# Side-chain replacements in a nanobody against a PqqD family protein

The target is a PqqD family protein: MKIKKGFILKSVSDKFIVVPVGEEAVNFNGLMTLNKSGKLLFEALQQESTIESLTELVMEKYEIDQRTAKLDVESFVKKLKDKQIIE

The starting nanobody, numbered sequentially rather than by an antibody scheme, is: QVQLVESGGGSVQAGGSLRLSCAASGTTLIDYATGWFRQAPGKEREGVAALNDGGGTAYYADSVKGRFTVSLDNAKNTVYLQMNSLKPEDTALYYCAAAEFPVLLGLASDEFNYWGQGTQVTVSA

Folding the sequences together gives this model.
């Protein structure tokens, strides 16, 4: 899974905003604000990724057990899938 | 549009208990990560507890583990912080915070996008 072309991440003050561009700008309503965790995962999803690879990335950065990290990564990915931002 | 209103603060003697409430409007908290932060005079704001969306994982600062419990009441759209065995060093202004996405990177302020006004907790020796 990977972020669709047409979505870019912008930093505005202390916020991280996903901005649709090109064809996605016509179809996507509103802005999506990410937290620090969301920024990390969104940037990783610029490349082909799996739940396992994203979970490993989180565990590399923070002292968190695999089960906990996997559940929260799955929740993040589901939110992006529901917004049709990943393929 | 997300608004968070804390309540339940007050004064208590050491060893006592308090329950803080954070009622939300403009969103449904079960779809959000929520957190509690505190700031004592002259100190930086520190994360106390967090609860990820869907009644998911709870996180606690080492200083409050075993004493504080975070929970969500979906019916009231309210998150709680139950504080037991309170100590004078727990004295602070307590803030509720929320984010649309899970907290994976610790109890850091920049994990949260929405903030309440705070409720004062004072623990006397």
């Amino acid at each position: 899974m990977k972020i669709k072309k047409g979505f870019i991440l912008k930093s505005v003050s202390d916020k991280f905003i996903v901005v649709p561009v090109g064809e996605e700008a016509v179809n996507f309503n509103g802005l999506m604000t990410l937290n620090k965790s969301g920024k990390l995962l969104f940037e990783a999803l610029q490349q082909e990724s799996t739940i396992e690879s994203l979970t490993e990335l989180v565990m590399e950065k923070y002292e968190i057990d695999q089960r906990t990290a996997k559940l929260d990564v799955e929740s993040f990915v589901k939110k992006l899938k529901d917004k049709q931002i990943i393929e | 549009q997300v608004q968070l209103v804390e309540s339940g603060g007050g004064s208590v003697q050491a060893g006592g208990s308090l329950r803080l409430s954070c009622a939300a409007s403009g969103t449904t908290l079960i779809d959000y990560a929520t957190g509690w932060f505190r700031q004592a005079p002259g100190k930086e704001r520190e994360g106390v507890a967090a609860l990820n969306d869907g009644g998911g994982t709870a996180y606690y600062a080492d200083s409050v583990k075993g004493r504080f419990t975070v929970s969500l009441d979906n019916a009231k759209n309210t998150v709680y912080l139950q504080m037991n065995s309170l100590k004078p060093e727990d004295t602070a202004l307590y803030y509720c915070a929320a984010a649309e996405f899970p907290v994976l990177l610790g109890l850091a302020s920049d994990e949260f996008n929405y903030w309440g006004q705070g409720t004062q907790v004072t623990v006397s020796a």

All structures and outcomes described here are computed, and none has been confirmed by experiment.

1. In this binder, L105P is predicted to leave binding about where it is in the starting sequence. Leu105, in the binder's CDR3 loop, rests against target Lys36, Ser37, Leu40 and Tyr62, and its backbone hydrogen-bonds to Ser37. Proline, which has no backbone NH, keeps only the Tyr62 contact, and binder Leu104 and Asp110 lose backbone hydrogen bonds too. Binder Phe101 gains a contact with target Leu80, which may partly compensate. The starting design remains the parent sequence.

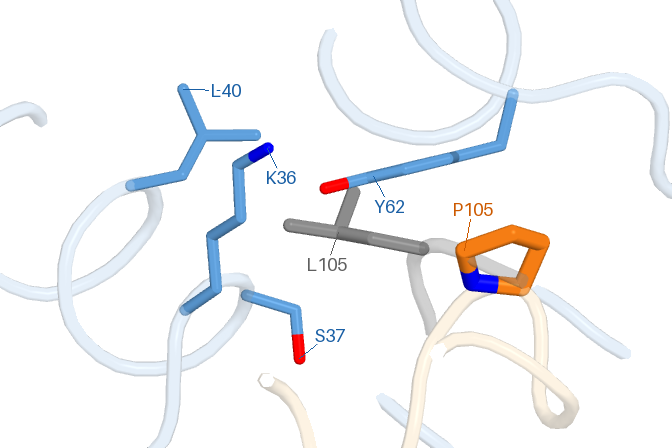
L105P is shown with target Lys36, Ser37, Leu40 and Tyr62, with the old side chain in gray, the new one in orange and target residues in blue. Only one of the repeated predictions is pictured each time, with dashes for its possible hydrogen bonds; the discussion ignores those that don't recur across predictions.

2. The D31G variant probably binds the target about as well as the parent sequence, by the prediction. Asp31, in CDR1, hydrogen-bonds to target Lys79 through its backbone, and glycine does the same, suggesting that the side chain contributes little. Binder Asp53, Tyr59 and Glu111 lose hydrogen bonds at no evident cost. The replacement is not kept.

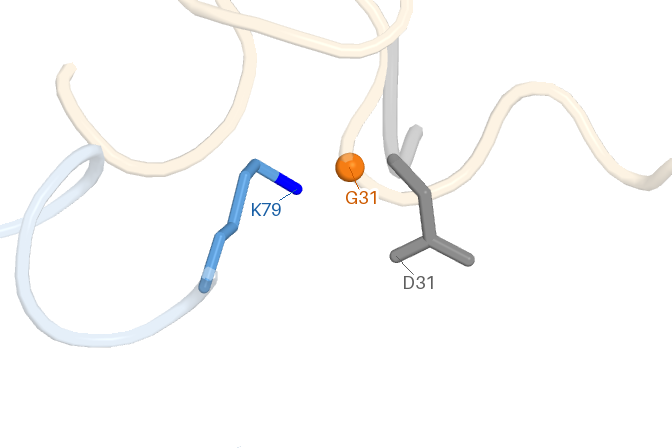
D31G is shown beside target Lys79.

3. If the binder takes on E111D, its engagement with the target is expected to be impaired. Glu111, in CDR3, hydrogen-bonds to target Asn35 and Ser37 and lies against Lys36 and Ser37. With aspartate, the binder cannot be placed reliably on the target. The charge is unchanged, so a likely explanation is that the shorter side chain cannot reach the same partners. Glu111 stays.

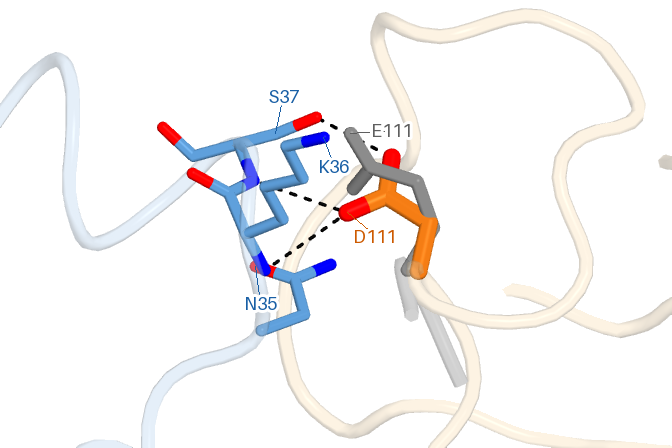
E111D is shown with target Asn35, Lys36 and Ser37.

4. G106S, compared with the parent sequence, is predicted to reduce affinity for the target. Gly106, in CDR3, only grazes target Tyr62, and the serine variant yields no dependable model of the complex, so contacts do not explain the loss. The loop may need glycine's small size or its freedom to adopt unusual backbone angles. Glycine is retained.

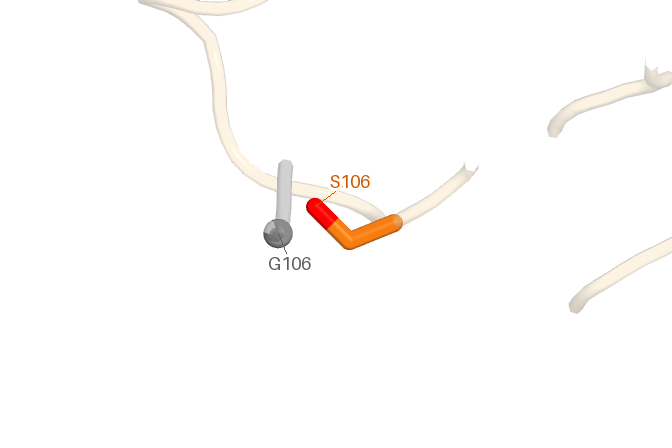
G106S is shown with no target residue near enough to be drawn.

5. If the binder undergoes L104M, its complex with the target is predicted to form more readily. Leu104, in CDR3, sits among target Ser37, Leu41, Val58 and Asp72. Methionine keeps these neighbors and also reaches Tyr62, although the backbone hydrogen bond to Ser37 disappears, as does a bond from binder Glu111 to target Asn35. The longer, flexible side chain seems to fit this partly hydrophobic pocket better. This variant becomes the parent sequence.

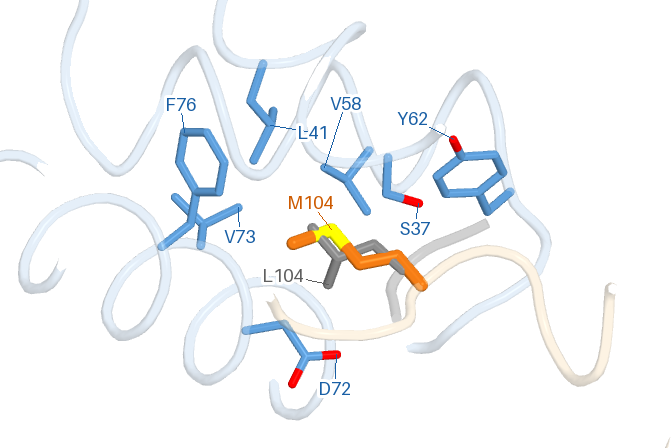
L104M is shown among target Ser37, Leu41, Val58, Tyr62, Asp72, Val73 and Phe76.

6. Against the target, the N113D variant is predicted to perform far worse than the parent sequence. Asn113, in CDR3, touches target Thr33, whereas aspartate makes no lasting contact. Binder Glu111 also loses its packing against target Ser37, and new contacts from binder Thr57, Tyr59 and Met104 do not make up the difference. Since the shape hardly changes, the cause may be the loss of the amide or an extra negative charge near binder Asp110 and Glu111. The replacement is dropped.

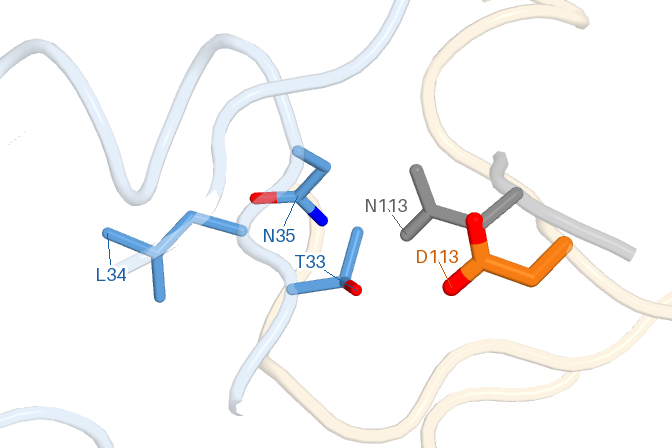
N113D is shown with target Thr33, Leu34 and Asn35.

7. In this binder, N113L reduces predicted binding. Leucine preserves the contact with target Thr33, and binder Met104 gains a backbone hydrogen bond to target Ser37, so the contacts offer no reason for the decline. Together with the aspartate result, this suggests that the position prefers a neutral, polar side chain to a hydrophobic or acidic one. Asn113 stays.

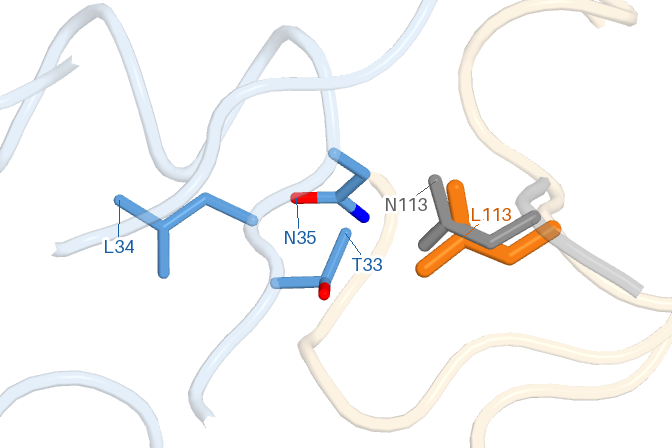
N113L is shown with target Thr33, Leu34 and Asn35.

8. The L105H variant is predicted to bind the target better than the parent sequence. In the parent, Leu105 now lies against target Lys36 and Tyr62. Histidine touches only Tyr62, while binder Pro102 gains a backbone hydrogen bond to target Ser37. The polar imidazole ring may pair well with the tyrosine and let the loop settle more favorably. Simply touching Tyr62 is probably not enough, since proline does so without benefit in the starting background. His105 joins Met104 in the parent sequence.

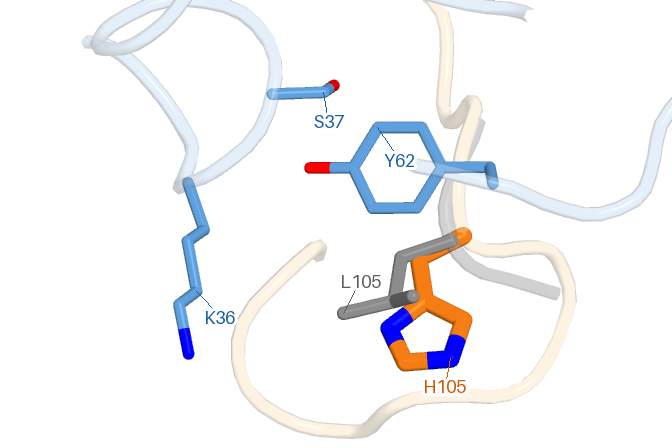
L105H is shown with target Lys36, Ser37 and Tyr62.

9. If the binder takes on A108R, its modelled engagement with the target is impaired. Ala108, in CDR3, has no consistent contact, but arginine brings a positive charge close to target Lys36, which probably repels it. Some contacts appear elsewhere, yet binder Glu100 loses its salt bridge with target Lys83, and binder Pro102 loses its contacts with target Ser37 and Asp72. Alanine is retained.

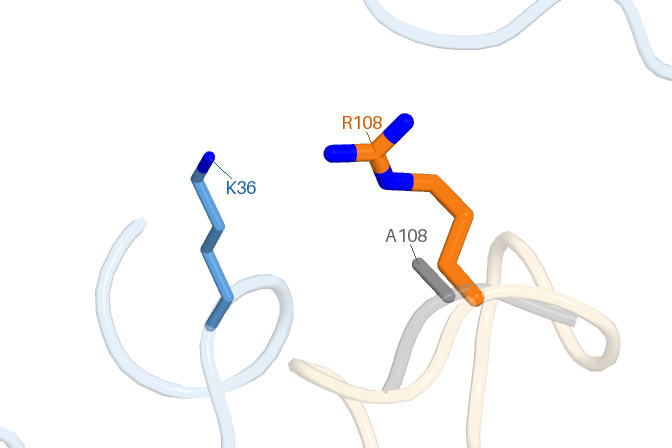
A108R is shown beside target Lys36.

10. A99L, compared with the parent sequence, is predicted to reduce affinity sharply. Ala99, in CDR3, makes only glancing contact with target Asn35, and with leucine no trustworthy bound arrangement emerges. A lightly contacting residue need not have spare room around it: the larger side chain may crowd Asn35 or distort the binder's own loop. Ala99 stays.

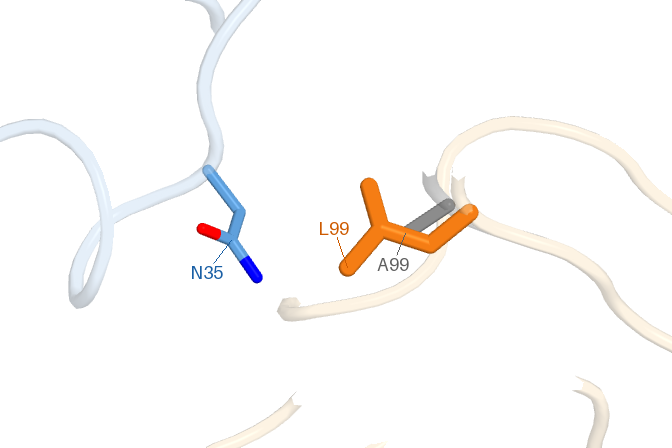
A99L is shown beside target Asn35.

11. If the binder undergoes A58T, its complex with the target is expected to form about as readily as before. Neither alanine nor threonine at this CDR2 position stays in touch with the target, which probably explains the tolerance. Neighboring binder Thr57 gains a hydrogen bond to target Asp72 without a clear benefit. The parent sequence is unchanged.

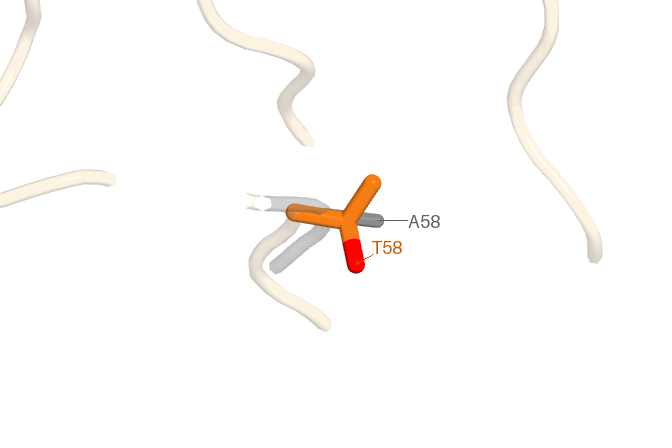
A58T is shown with no target residue close enough to appear.

12. Against the target, the P102R variant performs far worse than the parent sequence in the prediction. Pro102, in CDR3, nestles against Asp72, Ser75, Phe76 and Lys79 on a target helix, while its backbone hydrogen-bonds to target Asn35 and Ser37. The arginine variant cannot be positioned with confidence. A long, charged side chain probably fits poorly in this space, and removing the proline ring may also loosen the loop. Proline is kept.

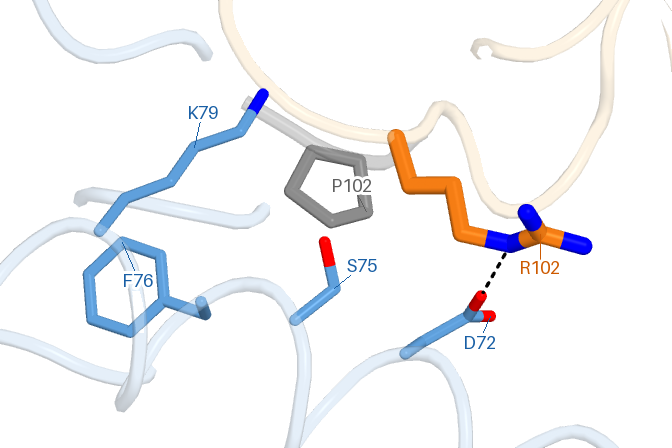
P102R is shown with target Asp72, Ser75, Phe76 and Lys79.

13. In this binder, F101Y does not appreciably alter predicted binding. Phe101, in CDR3, lies between the target strand bearing Met32, Thr33 and Leu34 and the helix bearing Phe76, Lys79 and Leu80. Tyrosine keeps all of these contacts except Leu80 and retains the backbone hydrogen bond to target Asn35, though binder Pro102 loses its bond to target Ser37. The aromatic ring appears to do the work, with no net gain from the hydroxyl. Phe101 stays.

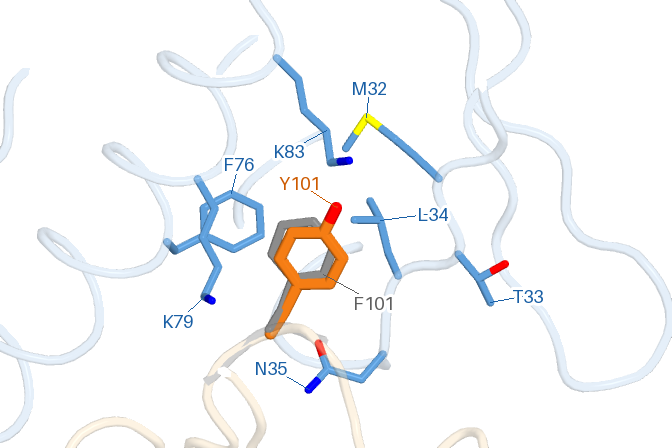
F101Y is shown among target Met32, Thr33, Leu34, Asn35, Phe76, Lys79 and Lys83.

14. The M104R variant is expected to bind the target far worse than the parent sequence. Met104 contacts target Ser37, Leu41, Val58, Tyr62 and Asp72, whereas arginine leaves the binder without a convincing placement. Although Asp72 could in principle offer a salt bridge, burying a charge beside Leu41 and Val58 probably costs more than it would return. Methionine is retained.

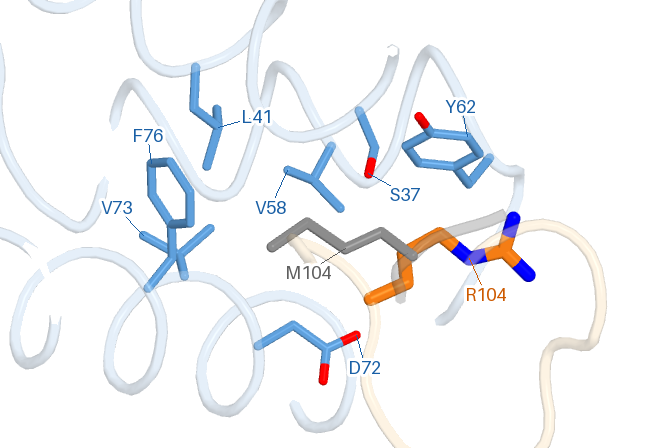
M104R is shown among target Ser37, Leu41, Val58, Tyr62, Asp72, Val73 and Phe76.

15. If the binder takes on D31E, its engagement with the target is predicted to be preserved. Glutamate makes the same backbone hydrogen bond to target Lys79 as aspartate, while binder Tyr59 loses its bond to target Asp72. As with glycine, the result suggests that position 31 acts mainly through its main chain. The replacement is not carried forward.

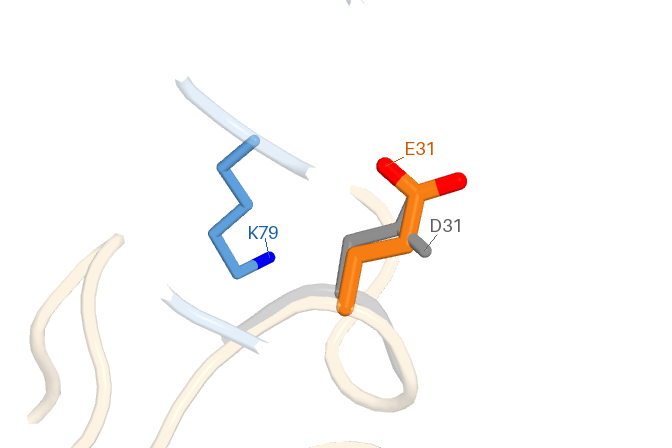
D31E is shown beside target Lys79.

16. M104L, compared with the parent sequence, is predicted to reduce affinity for the target. Restored alongside His105, leucine regains the backbone hydrogen bond to target Ser37 and touches Ser37, Val58, Tyr62 and Asp72, but not Leu41. Binder Thr57 and Tyr59 gain contacts, while binder Glu100 loses its bonds to target Lys79 and Lys83, and binder Pro102 its bond to Ser37. Methionine's advantage may lie in reaching Leu41 and Tyr62 together, which leucine manages in neither background. Met104 stays.

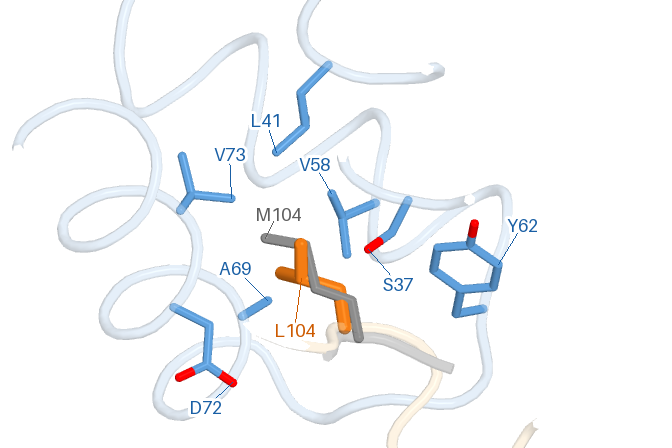
M104L is shown among target Ser37, Leu41, Val58, Tyr62, Ala69, Asp72 and Val73.

The best design overall carries L104M and L105H. It is predicted to bind far better than the starting nanobody, with moderate confidence in the modelled interface.

Its sequence is: QVQLVESGGGSVQAGGSLRLSCAASGTTLIDYATGWFRQAPGKEREGVAALNDGGGTAYYADSVKGRFTVSLDNAKNTVYLQMNSLKPEDTALYYCAAAEFPVMHGLASDEFNYWGQGTQVTVSA

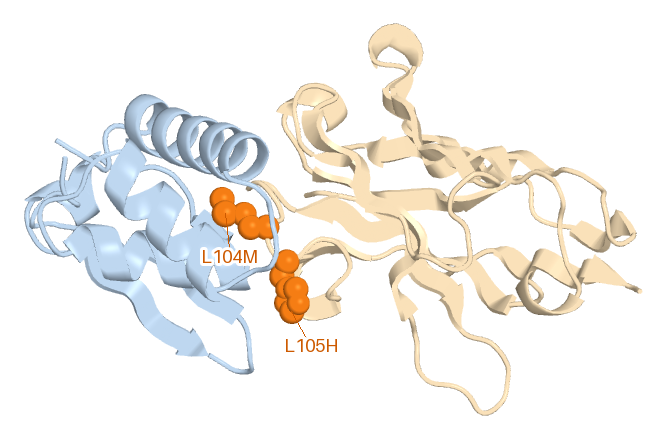
The whole final complex is shown with the target in pale blue, the binder in pale orange and the side chains changed by L104M and L105H as orange spheres.

For this target, the predictions favor an interface carried mainly by the binder's CDR3. Position 101 suits an aromatic ring, phenylalanine or tyrosine, between the target's Met32 to Leu34 strand and its Phe76 helix, and position 102 suits a compact proline against that helix. At 104, flexible, nonpolar methionine does best of the residues tried, spanning target Leu41, Val58 and Tyr62. At 105, histidine is favored beside Tyr62.

Around this core, the predictions favor the full reach of binder Glu111 toward target Ser37 and a neutral amide at 113 next to target Thr33. In the final model, binder Asp53, Glu100 and Asp110 pair with target Lys79, Lys83 and Lys36 respectively, and binder Asn52 and Tyr59 hydrogen-bond to target Asp72, although no variant tests these residues directly. Binder positions 31 and 58 tolerate the replacements tried but gain nothing from them.

The predictions argue against arginine at binder position 102 or 104, a positive charge at 108 near target Lys36, a shorter acid at 111, and aspartate or leucine at 113. They also favor keeping binder Ala99 and Gly106 small, even though both make little contact with the target.